# Nanobody mutations against very short patch repair endonuclease

Target, bacterial very short patch repair endonuclease: MDIYSSDKRKDIMSKISGKEIKPEIVVRKFLFSQGFRYRKNVKYLPGKPDIVLKKHKVIIFVNGCFWHGHNCKAGKLPSTRKEFWENKIGNTGKRDFKNQAELAGLGWKVIVIWQCELKNKELKSERLQKLVEEIRS

Starting nanobody, numbered sequentially: EVQLVESGGGLVQAGESLRLSCAASGSNLSTSSAGWYRQPPGKQREGVAAITVNGYAIYAESVKGRFAISKANAKNTVYLQMNSLRPEDTAVYYCKVWDGARSYWGQGTQVTVSS

Predicted structure:
């Protein structure tokens, strides 16, 4: 009998192979542990959100800091081909805002979790507790 | 008729602050989302900040930590506090209000940040 859930099995395999756990999986596991019900990877909504809590009318994006242009160390652009990267990340940022504003106009509460907020135990715990408060408010 | 009147724009030096106001009439901000958009010289209009009916704020990454959006439902007014202004923040700033059925735009207020 399989004693591991799909998410548990992925976590175990990640540790064996040395691969890091995907940030969105970290968030989904936390939400499940807190009793939340969600849909994942909803592609028909603007921005194809990572996590949708329909009961609460909440959308959660779990964003990589580099690709989504977060103002943090991990979001720093390469010094080579600077104009290329500024344009590419800038266009992503404009698209992100457009999608988030569109979802807000449809009545969704839109929450963004940055990869850097999940990088160690202290940051992760703080961010995930804040997430619970944001969902329930 | 819905009208949005922006104020608070002007000429400032880099590093200074401005507060933009958008007074709405004919719509109820307690049941609407509101936001600020800007059009830099020679560029397309871009989103700056938005605030949902429930008070959740959304920011363009280029302004996060420097700008703060808020609304006063009792005054039917949305604000944009702009701190640590930079020359690249130079633009015409527009207020937008929407409720899922219709959206409305203000006429814009000029913000110019000199170095």
């Amino acid at each position: 009998m399989d004693i591991y859930s799909s998410d548990k099995r992925k976590d175990i395999m990640s540790k064996i192979s040395g691969k890091e756990i995907k940030p969105e999986i970290v968030v989904r596991k936390f939400l499940f542990s807190q009793g939340f019900r969600y849909r994942k990877n909803v592609k028909y909504l603007p921005g194809k959100p990572d996590i949708v809590l329909k009961k609460h009318k909440v959308i959660i994006f779990v964003n990589g800091c580099f690709w989504h242009g977060h103002n943090c160390k991990a979001g720093k652009l390469p010094s080579t081909r600077k104009e290329f990267w500024e344009n590419k990340i800038g266009n992503t940022g404009k698209r992100d805002f457009k999608n988030q504003a569109e979802l807000a106009g449809l009545g969704w509460k839109v929450i963004v979790i940055w990869q850097c907020e999940l990088k160690n135990k202290e940051l992760k715990s703080e961010r995930l507790q804040k997430l619970v408060e944001e969902i329930r408010s | 008729e819905v009208q949005l009147v922006e104020s608070g724009g002007g000429l400032v030096q880099a590093g200074e602050s401005l507060r933009l106001s958008c007074a709405a009439s004919g719509s109820n901000l307690s049941t609407s989302s509101a936001g600020w958009y800007r059009q830099p010289p020679g560029k397309q209009r871009e989103g700056v900040a938005a605030i949902t009916v429930n008070g959740y704020a959304i920011y363009a990454e280029s302004v996060k930590g420097r700008f703060a959006i808020s609304k006063a439902n009792a005054k039917n007014t949305v604000y944009l506090q702009m701190n640590s202004l930079r020359p690249e923040d130079t633009a015409v700033y527009y207020c937008k209000v929407w409720d899922g059925a219709r959206s409305y735009w203000g006429q814009g207020t000029q913000v110019t940040v000199s170095s």

Every structure and outcome below reflects a predictive model's assessment of the interface rather than a laboratory measurement.

## Candidate 1

T to L at position 52, in the binder's CDR2, scores below the starting design, which remains the baseline. The threonine rests against target A104. With leucine, the nanobody cannot be placed reliably on the target, so there are no new contacts to explain the decline.

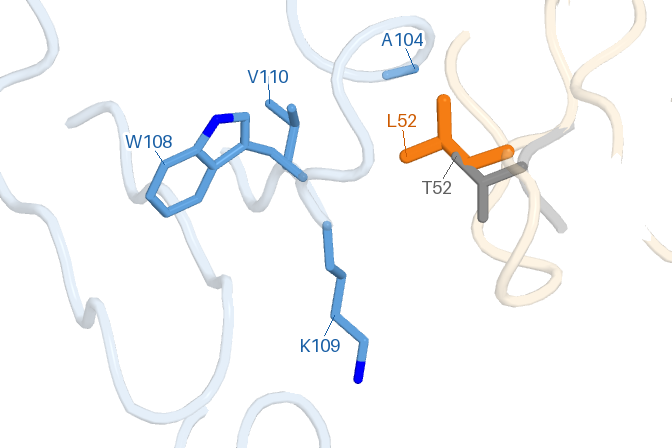
T to L at position 52, with the old side chain in gray, the new one in orange and target A104, W108, K109 and V110 in blue. Dashes in these pictures mark polar contacts in a single prediction; some don't hold up in repeat predictions, and the text doesn't count them.

## Candidate 2

With L to S at position 29 and Y to W at position 56, predicted binding is much stronger. Binder Y56, in CDR2, touches target V110 and hydrogen bonds to its backbone. Tryptophan keeps that bond while lying against target K109, I111 and E134, and binder I58 gains contact with target A101. Position 29, in CDR1, makes no stable contact before or after, so the broader ring is the likelier cause, though it is not tested alone. Both mutations enter the baseline.

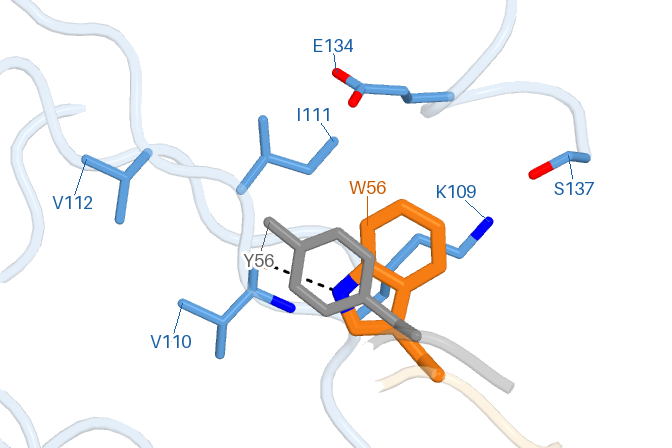
Y to W at position 56, with target K109, V110, I111 and E134.

## Candidate 3

W to F at position 56, paired with G to M at position 100, scores far below the baseline. Phenylalanine retains target K109 but loses I111, E134 and the V110 backbone bond, plausibly because its ring is smaller and lacks a hydrogen bond donor. Position 100, in CDR3, has no lasting contact in either form, while binder W98 loses target A101. Neither mutation is kept.

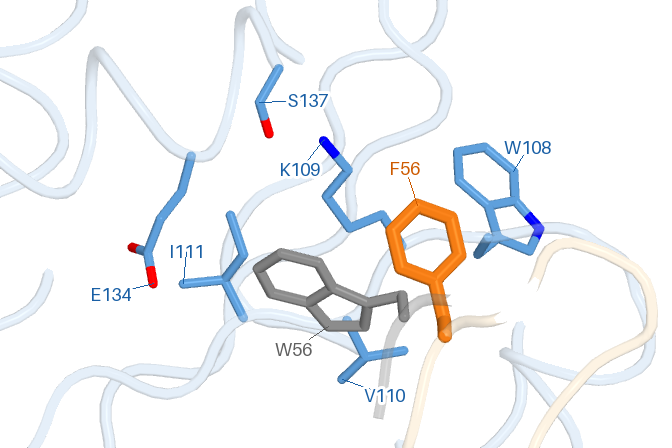
W to F at position 56, near target K109, V110, I111 and E134.

## Candidate 4

D to N at position 99, in CDR3, is computed to be favorable and joins the baseline. The aspartate has no stable contact, and the asparagine only grazes target G105. Its neighbors gain more: binder W98 hydrogen bonds to the backbone of target A101, and binder G100 forms a main-chain hydrogen bond with target G105. Removing the negative charge may let the loop settle against the end of this target helix.

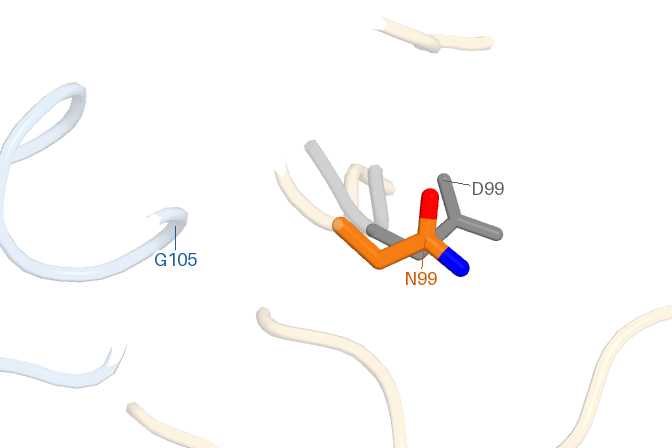
D to N at position 99, beside target G105.

## Candidate 5

Predicted binding is much weaker with T to M at position 52, and the baseline stands. Both residues touch target A104, but the surroundings change. Binder W56 picks up target W108 while losing E134 and the V110 backbone bond, and binder S33 loses its hydrogen bond to the backbone of target A104. In this sequence context, the longer side chain appears to disturb its neighbors.

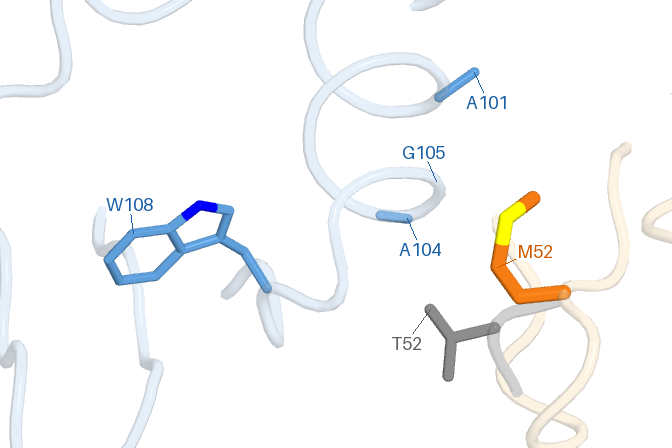
T to M at position 52, with target A101, A104, G105 and W108.

## Candidate 6

The combination of W to H at position 56 and I to V at position 58 is computed to be strongly unfavorable and is dropped. Histidine holds only target K109, giving up V110 and E134, and valine keeps target Q100 but no longer reaches F97. Binder S33, W98 and G100 also lose their hydrogen bonds to the target backbone. Both smaller CDR2 side chains probably cover the surface less well, but their effects cannot be separated.

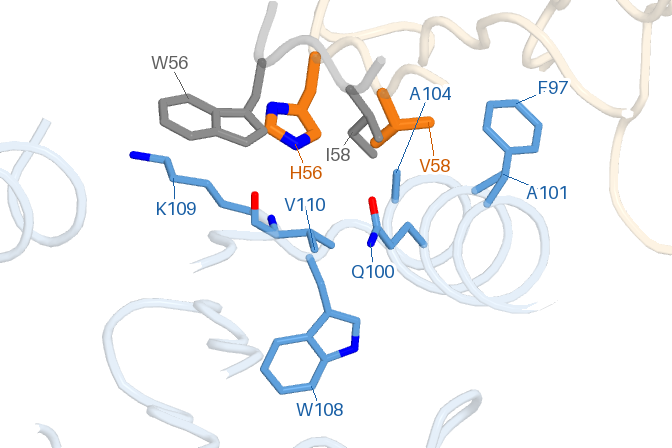
W to H at position 56 and I to V at position 58, with target F97, Q100, K109 and V110.

## Candidate 7

A candidate carrying W to G at position 56 and G to Q at position 100 scores far below the baseline. Glycine loses the tryptophan's contacts with target K109, V110 and E134. Binder Q100 touches target L106 in place of the main-chain bond to target G105. Loss of the large ring probably dominates, in line with the other replacements of binder W56. The baseline is unchanged.

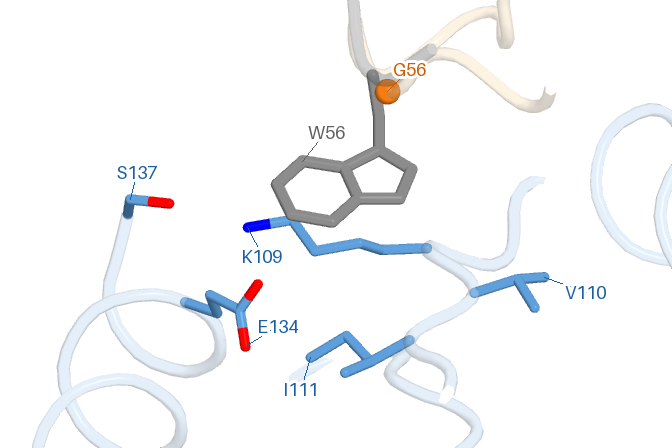
W to G at position 56, alongside target K109, V110, I111 and E134.

## Candidate 8

S to A at position 33, in CDR1, scores above the baseline and is carried forward. Serine hydrogen bonds to the backbone of target A104, whereas alanine simply sits against that residue. Binder S32 gains a hydrogen bond to the backbone of target G105, although binder W98 and G100 lose theirs to target A101 and G105. A small nonpolar group seems to suit the target alanine better than a hydroxyl does.

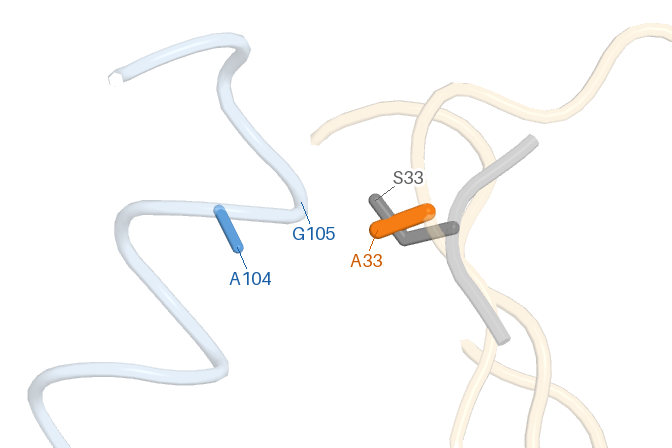
S to A at position 33, next to target A104 and G105.

## Candidate 9

Together, W to T at position 98 and A to V at position 101 weaken predicted binding, and neither is retained. Binder W98 covers target A101 and G105, while the binder's own A101 brushes target L106. Neither replacement in CDR3 holds a stable contact. The small target residues probably leave a flat patch of helix that a broad ring can cover and threonine cannot.

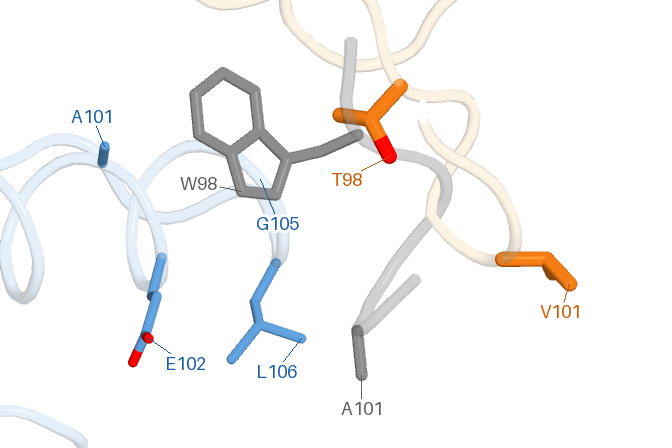
W to T at position 98 and A to V at position 101, with target A101, E102, G105 and L106.

## Candidate 10

S to A at position 32 with A to R at position 33 is computed to be highly unfavorable. Binder position 32 loses its hydrogen bond and packing with target G105. The arginine meets target G105 instead of A104, and binder W98 comes away from target A101 and G105. A long, charged side chain may crowd this spot, though the missing serine hydroxyl could also matter. Both mutations are discarded.

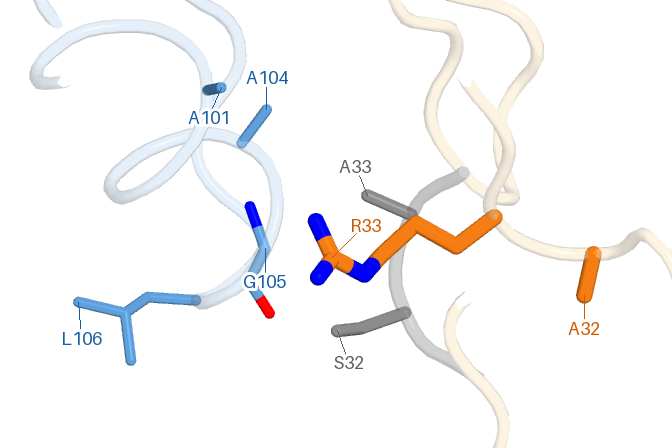
S to A at position 32 and A to R at position 33, with target A101, A104, G105 and L106.

## Candidate 11

On its own, W to V at position 98 scores below the baseline and is not adopted. Valine maintains neither of the tryptophan's contacts with target A101 and G105. Hydrophobic character alone thus seems insufficient, and the position probably needs reach and surface area too.

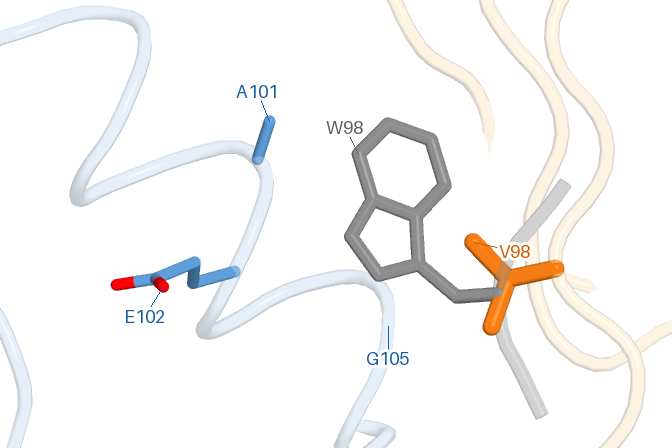
W to V at position 98, near target A101, E102 and G105.

## Candidate 12

A to I at position 33 makes predicted binding much weaker, so alanine stays. Isoleucine keeps the contact with target A104 and adds G105, so the contacts alone do not explain the drop. A bulky, branched side chain may hold CDR1 too far from the helix, which would also fit the arginine result.

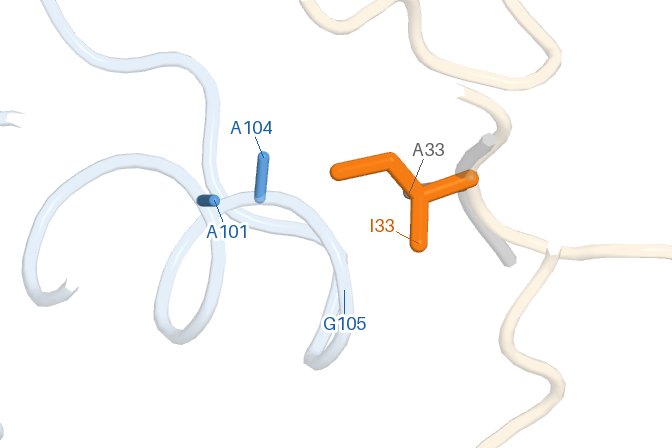
A to I at position 33, with target A101, A104 and G105.

## Candidate 13

W to G at position 98 is computed to be unfavorable, leaving the baseline as it is. Contact with target A101 and G105 disappears along with the side chain. Binder S32 also loses its bond to target G105, and binder A33 leaves target A104, suggesting that the CDR3 tryptophan helps seat CDR1.

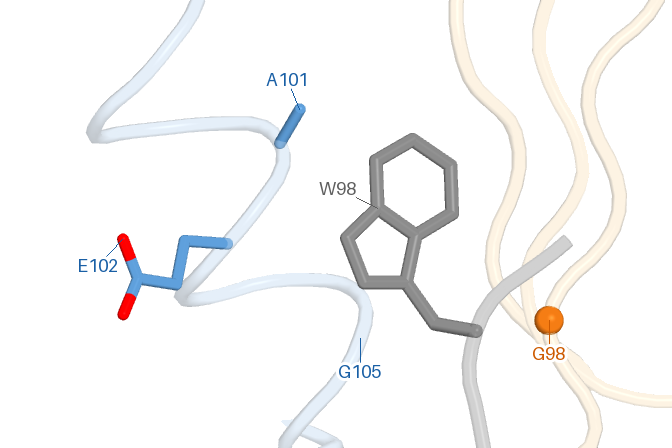
W to G at position 98, beside target A101, E102 and G105.

## Candidate 14

With I to R at position 58 and Y to N at position 59, the candidate scores far below the baseline and is set aside. Binder I58 lies against target F97, Q100 and A101, and binder Y59 only skims F97. The mutated complex is too uncertain for its contacts to be read. Placing a charge on this largely nonpolar patch is a plausible cause, but neither mutation is isolated.

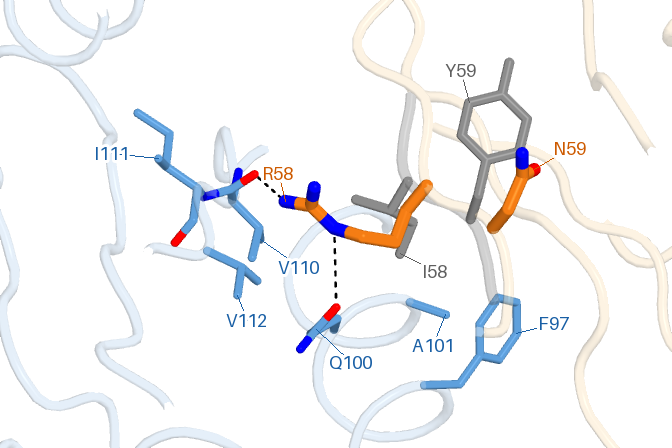
I to R at position 58 and Y to N at position 59, with target F97, Q100 and A101.

## Candidate 15

T to M at position 52 combined with Y to F at position 59 gives stronger predicted binding, and both enter the baseline. Where threonine touches only target A104, methionine extends to G107, W108 and K109 as well. Binder G100 regains its main-chain bond with target G105, while binder F59, like the tyrosine, has only marginal contact with target F97.

The same methionine is computed to be strongly unfavorable in candidate 5, where the binder has S33 and Y59. Alanine at position 33, phenylalanine at position 59 or both may allow the flexible side chain to fit differently.

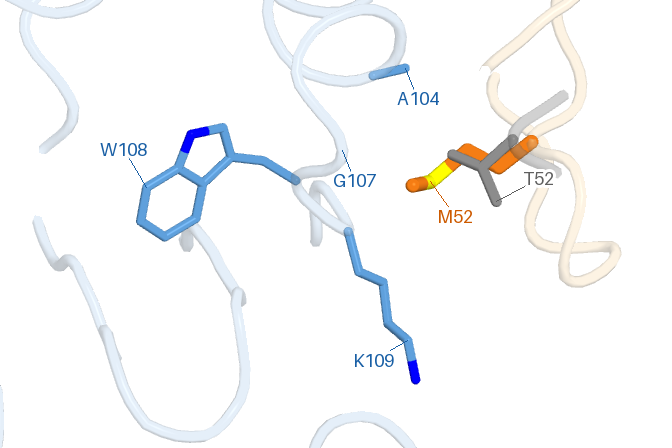
T to M at position 52, with target A104, G107, W108 and K109.

## Candidate 16

S to K at position 32 scores about level with the baseline and is not taken up. Lysine still touches target G105 but lacks the serine's hydrogen bond, and binder E61 loses contact with target H70. Neither interaction appears essential in this setting.

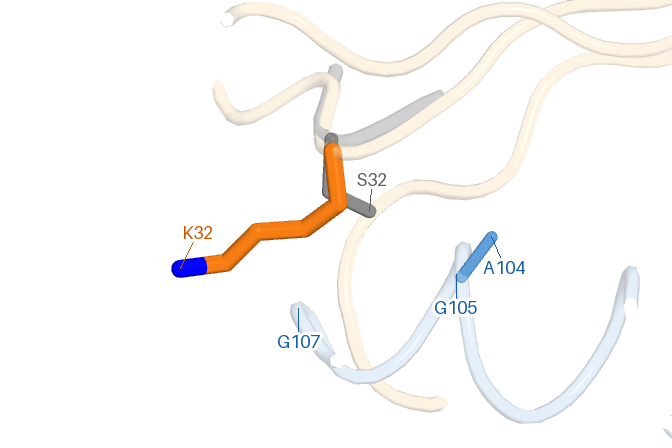
S to K at position 32, near target A104, G105 and G107.

## Final design and target preferences

Candidate 15 is the best overall, scoring far above the starting design with a confidently predicted interface. It carries L to S at position 29, S to A at position 33, T to M at position 52, Y to W at position 56, Y to F at position 59 and D to N at position 99.

Final sequence: EVQLVESGGGLVQAGESLRLSCAASGSNSSTSAAGWYRQPPGKQREGVAAIMVNGWAIFAESVKGRFAISKANAKNTVYLQMNSLRPEDTAVYYCKVWNGARSYWGQGTQVTVSS

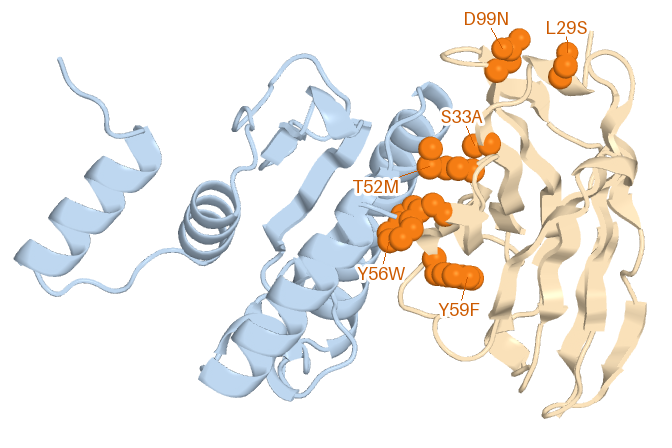
The whole final complex, with the target in pale blue, the binder in pale orange and side chains that differ from the start as orange spheres.

The predictions favor a binder that covers the target helix around F97 to G105 and the strand that follows. Tryptophan at position 56 spans target K109, I111 and E134 and bonds to the V110 backbone, while tryptophan at position 98 covers target A101 and G105. Position 58 suits a nonpolar isoleucine against target F97, position 33 a small alanine against target A104, and position 99 a neutral asparagine over aspartate. Methionine at position 52 is favored only alongside binder A33 and F59. Binder S32 and G100 add hydrogen bonds to the backbone of target G105, and the untested framework residues Y37, E46 and E61 supply further packing.

The predictions disfavor shrinking either tryptophan or adding bulk at position 33. On the evidence of paired mutations only, they also argue against shortening position 58 or placing a charge there.